Mutating a minibinder against an archaeal DUF2124 protein

The target is a DUF2124 domain-containing protein from Archaea.

Target sequence: MESGERRSGLPGLTGLFRESVADLPDGSRIAFTGSVGGCLPIAELLALAVRKRGFQLSFVPLADPAEARPMRWAEGVGFTVGAEKMMLQQADALVVLGGLAMPKIGRPVEEVESLHRQLGSPRLIGVGFMGVLERMGWTKRLPFDALIDGHIDAAMWSKER

Starting binder sequence: SEEEELEELEKLIRSLFDNLWSIVNNPDFKEAREELKKIKKRLDKLDEKSPSEKLEDLEEMYVELKMIMEKIKRHLKKQ

A model of the two together, with the target as the first chain:
Amino acid sequence: MESGERRSGLPGLTGLFRESVADLPDGSRIAFTGSVGGCLPIAELLALAVRKRGFQLSFVPLADPAEARPMRWAEGVGFTVGAEKMMLQQADALVVLGGLAMPKIGRPVEEVESLHRQLGSPRLIGVGFMGVLERMGWTKRLPFDALIDGHIDAAMWSKER
Amino acid sequence: SEEEELEELEKLIRSLFDNLWSIVNNPDFKEAREELKKIKKRLDKLDEKSPSEKLEDLEEMYVELKMIMEKIKRHLKKQ
Repeated sequence: MESGERRSGLPGLTGLFRESVADLPDGSRIAFTGSVGGCLPIAELLALAVRKRGFQLSFVPLADPAEARPMRWAEGVGFTVGAEKMMLQQADALVVLGGLAMPKIGRPVEEVESLHRQLGSPRLIGVGFMGVLERMGWTKRLPFDALIDGHIDAAMWSKER
Repeated sequence: SEEEELEELEKLIRSLFDNLWSIVNNPDFKEAREELKKIKKRLDKLDEKSPSEKLEDLEEMYVELKMIMEKIKRHLKKQ
């Protein structure tokens, strides 16, 4: 998988996501999957970045389609996850958030494979940080069409002793 | 326009802040209130920043505000 142009910060992340779905028709169905605590705010930021495309957005907690819920725009809040469950049978893109690959809070990759097939094997987009999807072997198990990977460039200045 | 989109985002972030601030205006949410105070300081300094710096701050604050919102939701479920 060839790496593309590097961008910086969250605007770099949202910009790359915008590009990863730029060729989908307005009104397309995009499903995000990830953990509720750590992944959902990132999914909500990504949804915000494409808010003017009219996409039909949903969130699938922990790769469990029985728990799928719509993401709806709420005035003064932005996208948020609705309280009602929904029947999610197809998507035009599935966005896998890297928290799902983390050992303690994630799920087996086989569950994401199953979710992907159940949704009709849509475009598969990975969004993670610090190479988590690659380090956990998910890039070899899942047929990602795009992989967006955020890194933290840290620096320290300190007074010499 | 890029400037118009940035203004829309800032309006959303300030509205989200105000909504959360009203919720944490009691002693049970002291930790969340302290986190929001730090975000308020960043919001008060936005006019000092370039458009690209504002965009980065606003998107970071959006994620931070959403994380606070999730913490509040978990607390209310515990009753």

All structures and outcomes here are predicted by a model, and none has been tested experimentally.

The first design, E56->Q/M69->Y, is more likely to bind than the start, by the model. Both mutations lie in the binder's third helix and keep their partners: Q56 rests on target P11, and Y69 on target V77. Nearby, binder E70 gains contact with target L40 and E44 and a hydrogen bond to T80. The broad tyrosine ring may help seat this end of the helix, though the two mutations cannot be judged separately. This design becomes the parent.

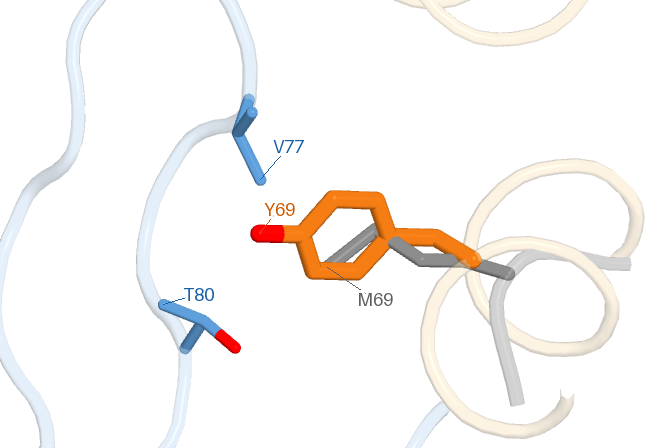
M69->Y near target V77 and T80, with the old side chain gray, the new one orange and target residues blue. In every panel, a dashed line is a polar contact in that particular model; a bond that most other predictions lack is treated as absent in the text.

L55->I/V63->L, also in the third helix, has a negative predicted effect. I55 still meets target P11, but L63 trades target L45 for L10 and P41 while keeping I42. Binder E8 loses its salt bridge to target R51. The longer leucine may fit this hydrophobic patch less well than valine, and the parent stays.

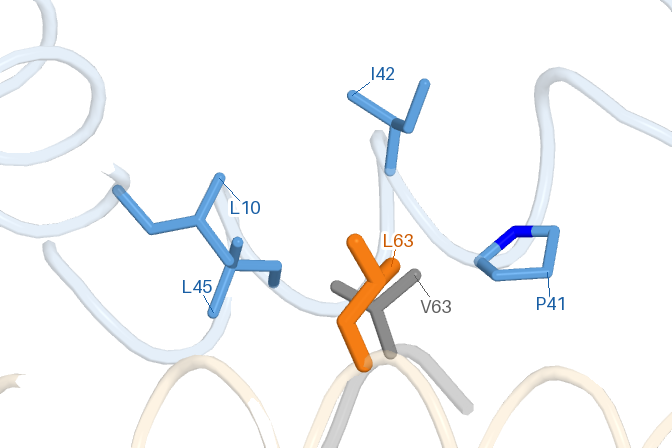
V63->L among target L10, P41, I42 and L45.

With L9->I/Y62->L/K66->L, the model finds binding far less likely. In the parent, first-helix L9 only grazes target L48. In the third helix, Y62 lies against target L45 and L48 and hydrogen-bonds to the V77 backbone, while K66 forms a salt bridge with target E44 and bonds to the F79 backbone. Leucine can make none of these polar links, a plausible cause, but the variant cannot be placed reliably enough to read its contacts.

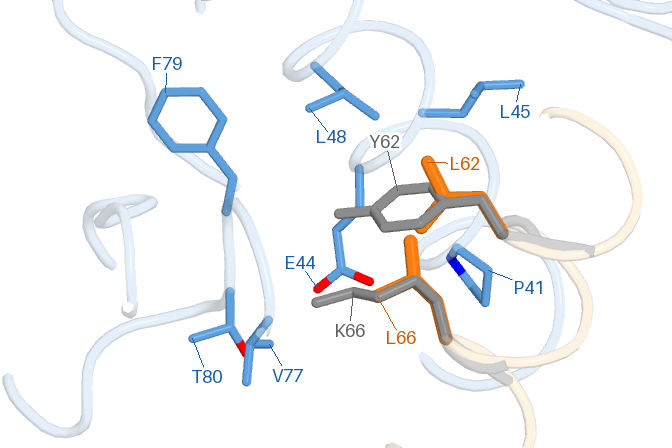
Y62->L/K66->L overlaid on the parent's pose, near target E44, L45, L48, V77 and F79.

The predicted effect of L55->Y/Q56->L/E70->D is strongly negative. Y55 leaves target P11 to hydrogen-bond with R18, while L56 stays on P11. The shorter D70 gives up the contacts with target L40, E44 and T80, yet keeps its negative charge near E44. It seems to retain the cost of glutamate without the benefits, although the other mutations may share the blame.

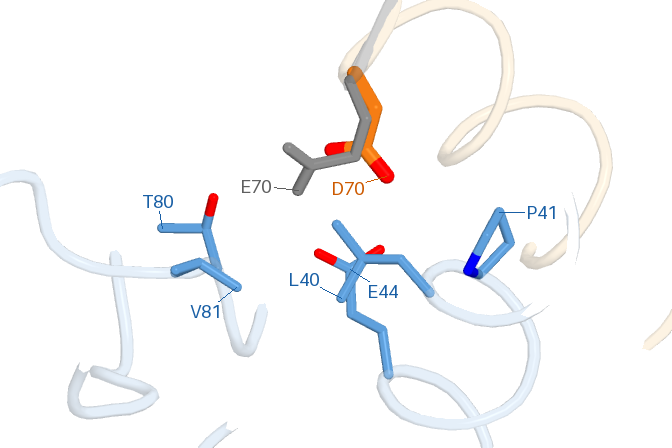
E70->D beside target L40, E44 and T80.

E8->Y/E60->D/R74->P is less likely to bind, by the model. In the first helix, Y8 merely leans on target R51, where glutamate formed salt bridges with R51 and K52. In the third, D60 hardly reaches target L10, and P74 loses arginine's hold on target V36. Proline also lacks the amide hydrogen that a helix needs, so each mutation offers a possible explanation.

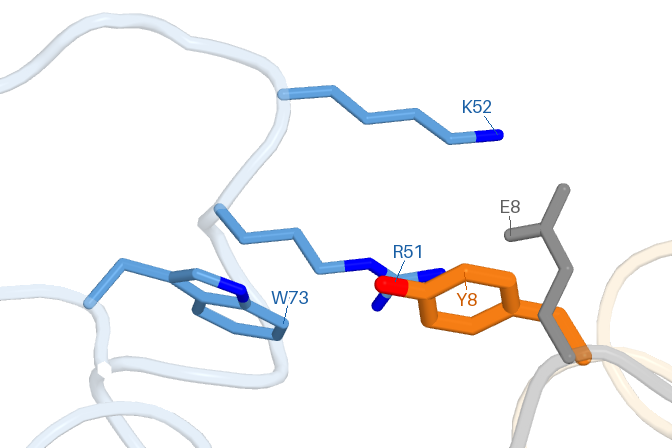
E8->Y near target R51, K52 and W73.

For Y69->K/E70->R, the predicted effect is large and negative. K69 only brushes target V77, which the ring had covered. R70 turns from target L40, E44 and T80 toward V36 and G37, and binder K73 also loses its hydrogen bond to T80. A positive charge might seem suited to the neighborhood of target E44, but this arginine forms no salt bridge with it.

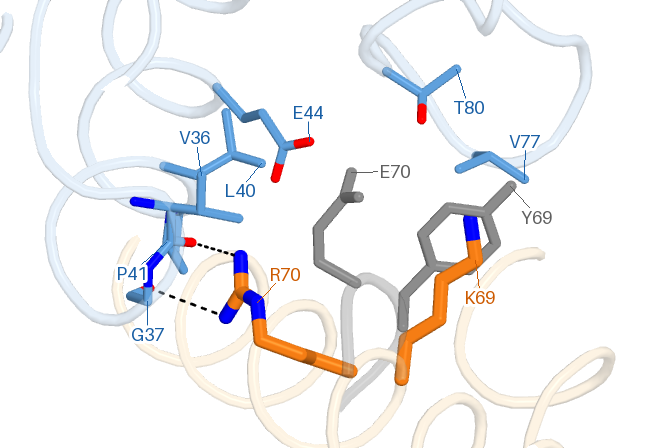
Y69->K/E70->R with target V36, G37, E44, V77 and T80.

E8->Q/E59->D makes binding much less likely in the model. Neutral Q8 keeps a hydrogen bond to target K52 but cannot form salt bridges. In the third helix, D59 still touches target L10, P11 and L45, yet falls short of T14, which glutamate both touched and hydrogen-bonded. These substitutions look conservative, but lost charge at one site and lost reach at the other may both matter.

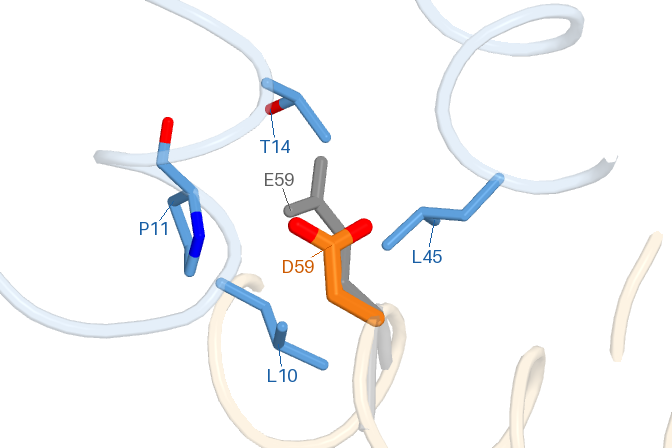
E59->D against target L10, P11, T14 and L45.

The model rates E59->G/Y69->R/E70->I far less likely to bind. Glycine removes the side chain that lay among target L10, P11, T14 and L45, and it tends to destabilize helices. R69 keeps contact with target V77 and bonds to T80, and I70 finds target L40 and P41. These contacts evidently do not make up for the losses, which include binder K73's hydrogen bonds to target T80 and V81.

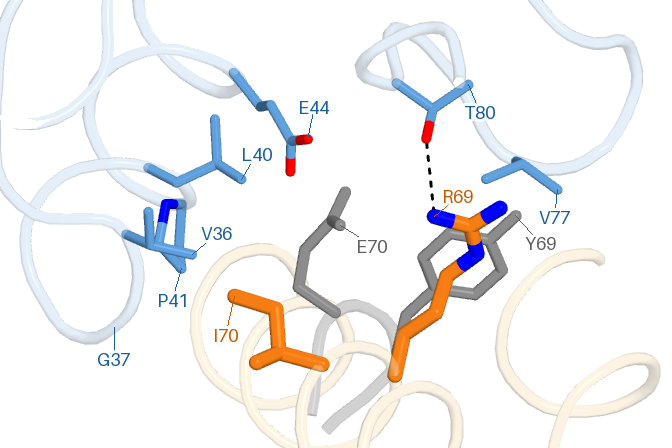
Y69->R/E70->I near target L40, P41, V77 and T80.

E5->D/K66->F has a strongly negative predicted effect. In the parent, first-helix E5 pairs with target R51 and K52, and K66 with target E44. The model gives the variant no dependable position, so its contacts are unknown. A bulky, uncharged ring is probably a poor substitute for an amine held between a carboxylate and a backbone carbonyl.

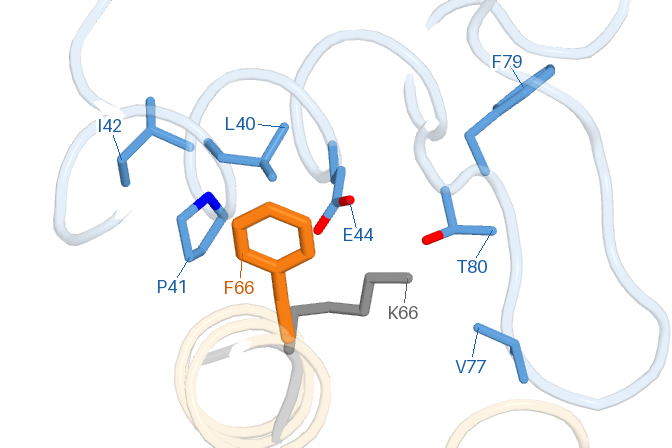
K66->F overlaid on the parent's pose, near target P41, E44 and F79.

I13->V/N19->K/E70->N is more likely to bind, by the model. In the first helix, position 13 makes no lasting target contact before or after. K19 exchanges a hydrogen bond to the target G76 backbone for contact with G76 and V77, and binder S15 now bonds to that backbone. N70 lets go of target L40 and T80 but hydrogen-bonds to E44, replacing a repulsion with an attraction. That is an appealing explanation, though no design isolates it. All three mutations pass into the new parent.

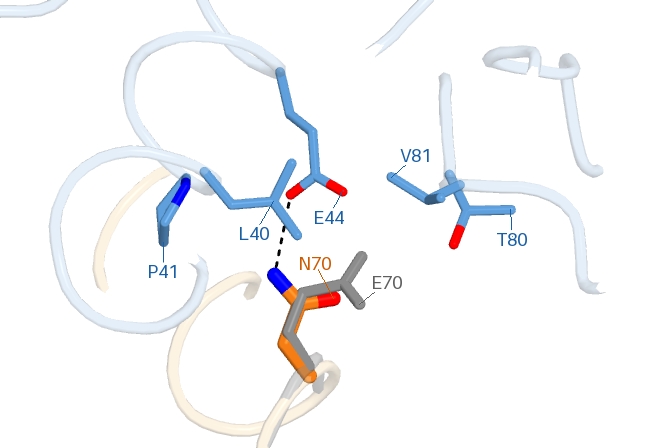
E70->N beside target L40, E44 and T80.

E35->K/L55->M/Y62->F leaves the predicted chance of binding about the same. Position 35, in the second helix, is away from the interface, and M55 takes over leucine's contact with target P11. F62 stays against target L45 and L48 but has no hydroxyl for the V77 backbone, which binder K66 now bonds to instead. The ring appears to matter more than the hydroxyl. The parent is retained.

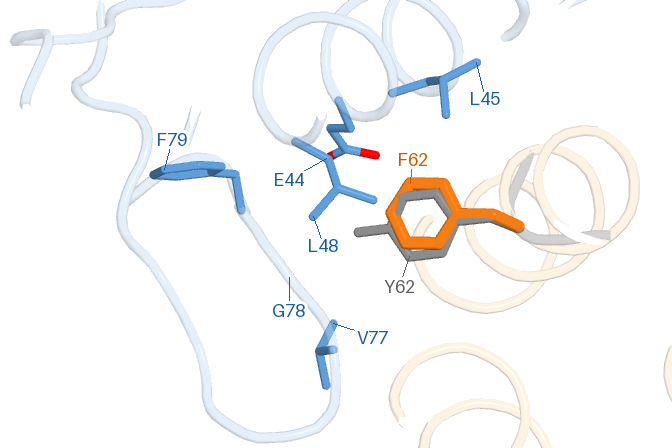
Y62->F near target L45, L48 and V77.

The predicted effect of N26->S/M67->F is neutral. Position 26 sits in a binder loop with no regular target contact. In the third helix, F67 keeps methionine's contact with target P41 and extends to G37. There seems to be room for a ring here, but no evident reward, and neither mutation is kept.

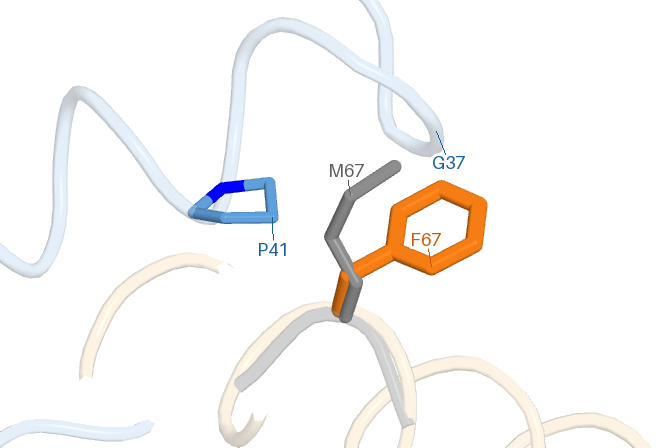
M67->F beside target G37 and P41.

With D47->P/E59->M, binding is about as likely as before, by the model, so the parent stands. Second-helix position 47 stays clear of the target. M59 touches target L10, P11, T14 and L45 just as glutamate did, without the hydrogen bond to T14. Set beside the aspartate and glycine designs, this suggests that position 59 needs length more than charge.

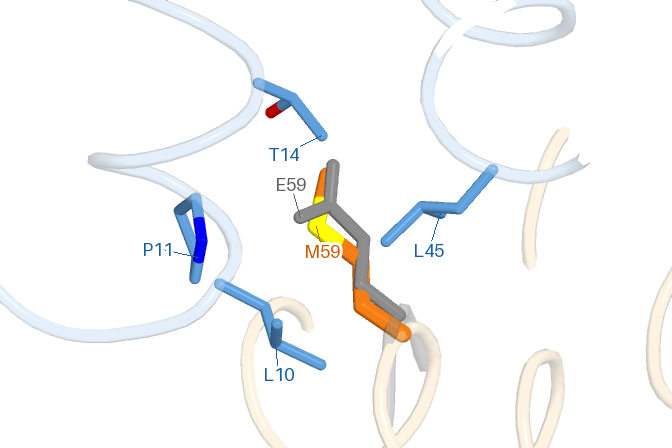
E59->M against target L10, P11, T14 and L45.

L12->I/K66->E is far less likely to bind in the model. In the first helix, the beta-branched I12 loses target G76, V77 and G78, keeping L48 and shifting toward R51 and W73. E66 turns the salt bridge with target E44 into a meeting of like charges and drops the hydrogen bond to the F79 backbone. The charge reversal is a likely cause, though the displaced residue 12 may contribute.

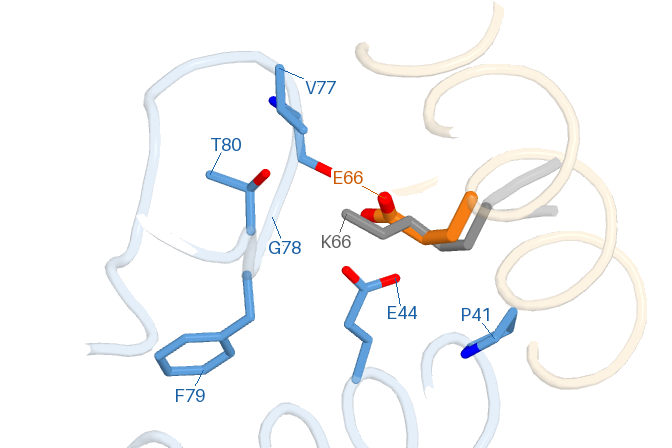
K66->E near target P41, E44 and F79.

For E5->K/L12->F, the predicted effect is negative. K5 abandons the salt bridges to target R51 and K52, as expected of a positive residue facing others. F12 keeps leucine's partners and adds target W73, but the backbone hydrogen bond between binder L16 and target G76 disappears. The larger ring may be nudging the first helix away from that loop.

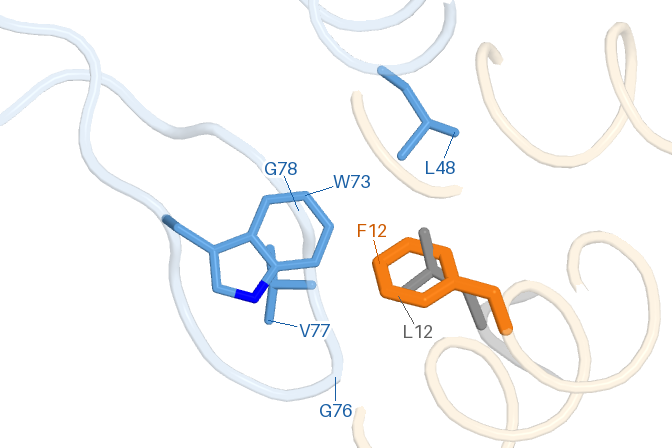
L12->F among target L48, W73, G76, V77 and G78.

E5->D/L12->F/E60->R leaves the binder much less likely to bind, by the model. D5 pairs with target K52 but no longer R51, and R60 has little of glutamate's contact with target L10. This time F12 loses target V77 and G78 and leans toward R51 and W73. The ring sits differently in its two designs, and the contacts do not show which mutation makes this penalty so large.

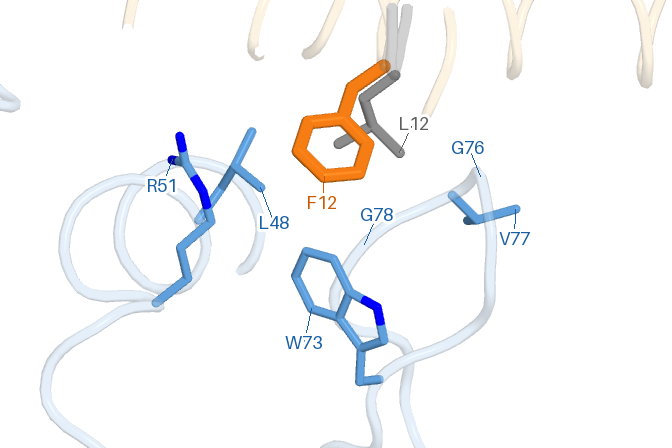
L12->F with target L48, R51, W73, V77 and G78.

L55->M/E59->M/Y62->F has essentially no predicted effect and is not carried forward. M55 remains on target P11, M59 on L10, P11, T14 and L45, and F62 on L45 and L48. The hydrogen bonds from positions 59 and 62 are gone, while binder Q56 and K66 gain bonds to the backbones of target L10 and V77. Nonpolar side chains of similar size seem able to serve along this stretch.

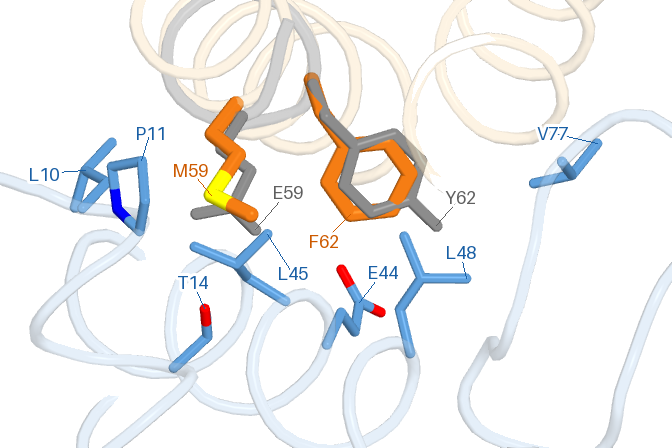
E59->M/Y62->F near target L10, P11, T14, L45 and L48.

The best design overall carries I13->V/N19->K/E56->Q/M69->Y/E70->N. By the model, it is far more likely to bind than the start, and its interface is predicted with confidence.

Final binder sequence: SEEEELEELEKLVRSLFDKLWSIVNNPDFKEAREELKKIKKRLDKLDEKSPSEKLQDLEEMYVELKMIYNKIKRHLKKQ

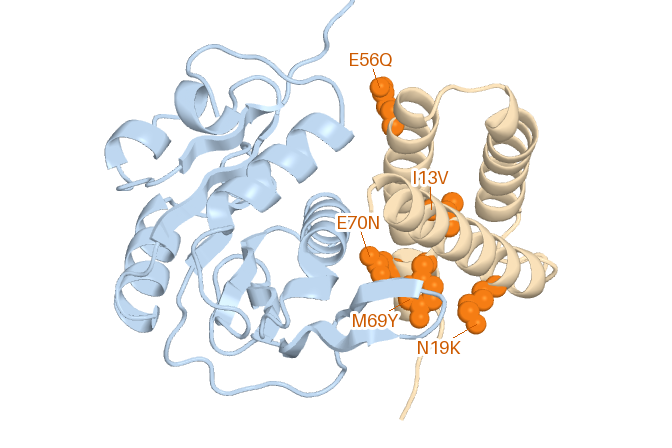
The final complex, with the target pale blue, the binder pale orange and side chains that differ from the start as orange spheres.

The predictions favor a binder whose first and third helices cover the target's hydrophobic surface, with complementary charges alongside. In the first helix, they favor glutamates at 5 and 8 facing target R51 and K52, leucine at 12 between target L48 and V77, and S15, L16 and K19 along target G76 and V77. In the third, they favor leucine or methionine at 55 on target P11, a long side chain at 59 reaching target T14, an aromatic ring at 62 against target L45 and L48, and a compact valine at 63. Further along, they favor lysine at 66 and neutral asparagine at 70, both engaging target E44, with tyrosine at 69 on target V77.

Most mutations were tried in combination, so the cautions are inferences. The predictions argue against replacing K66, shortening the side chain at 59, changing the shape of L12, altering the glutamates at 5 and 8, putting a basic residue at 69, or placing negative charge beside target E44.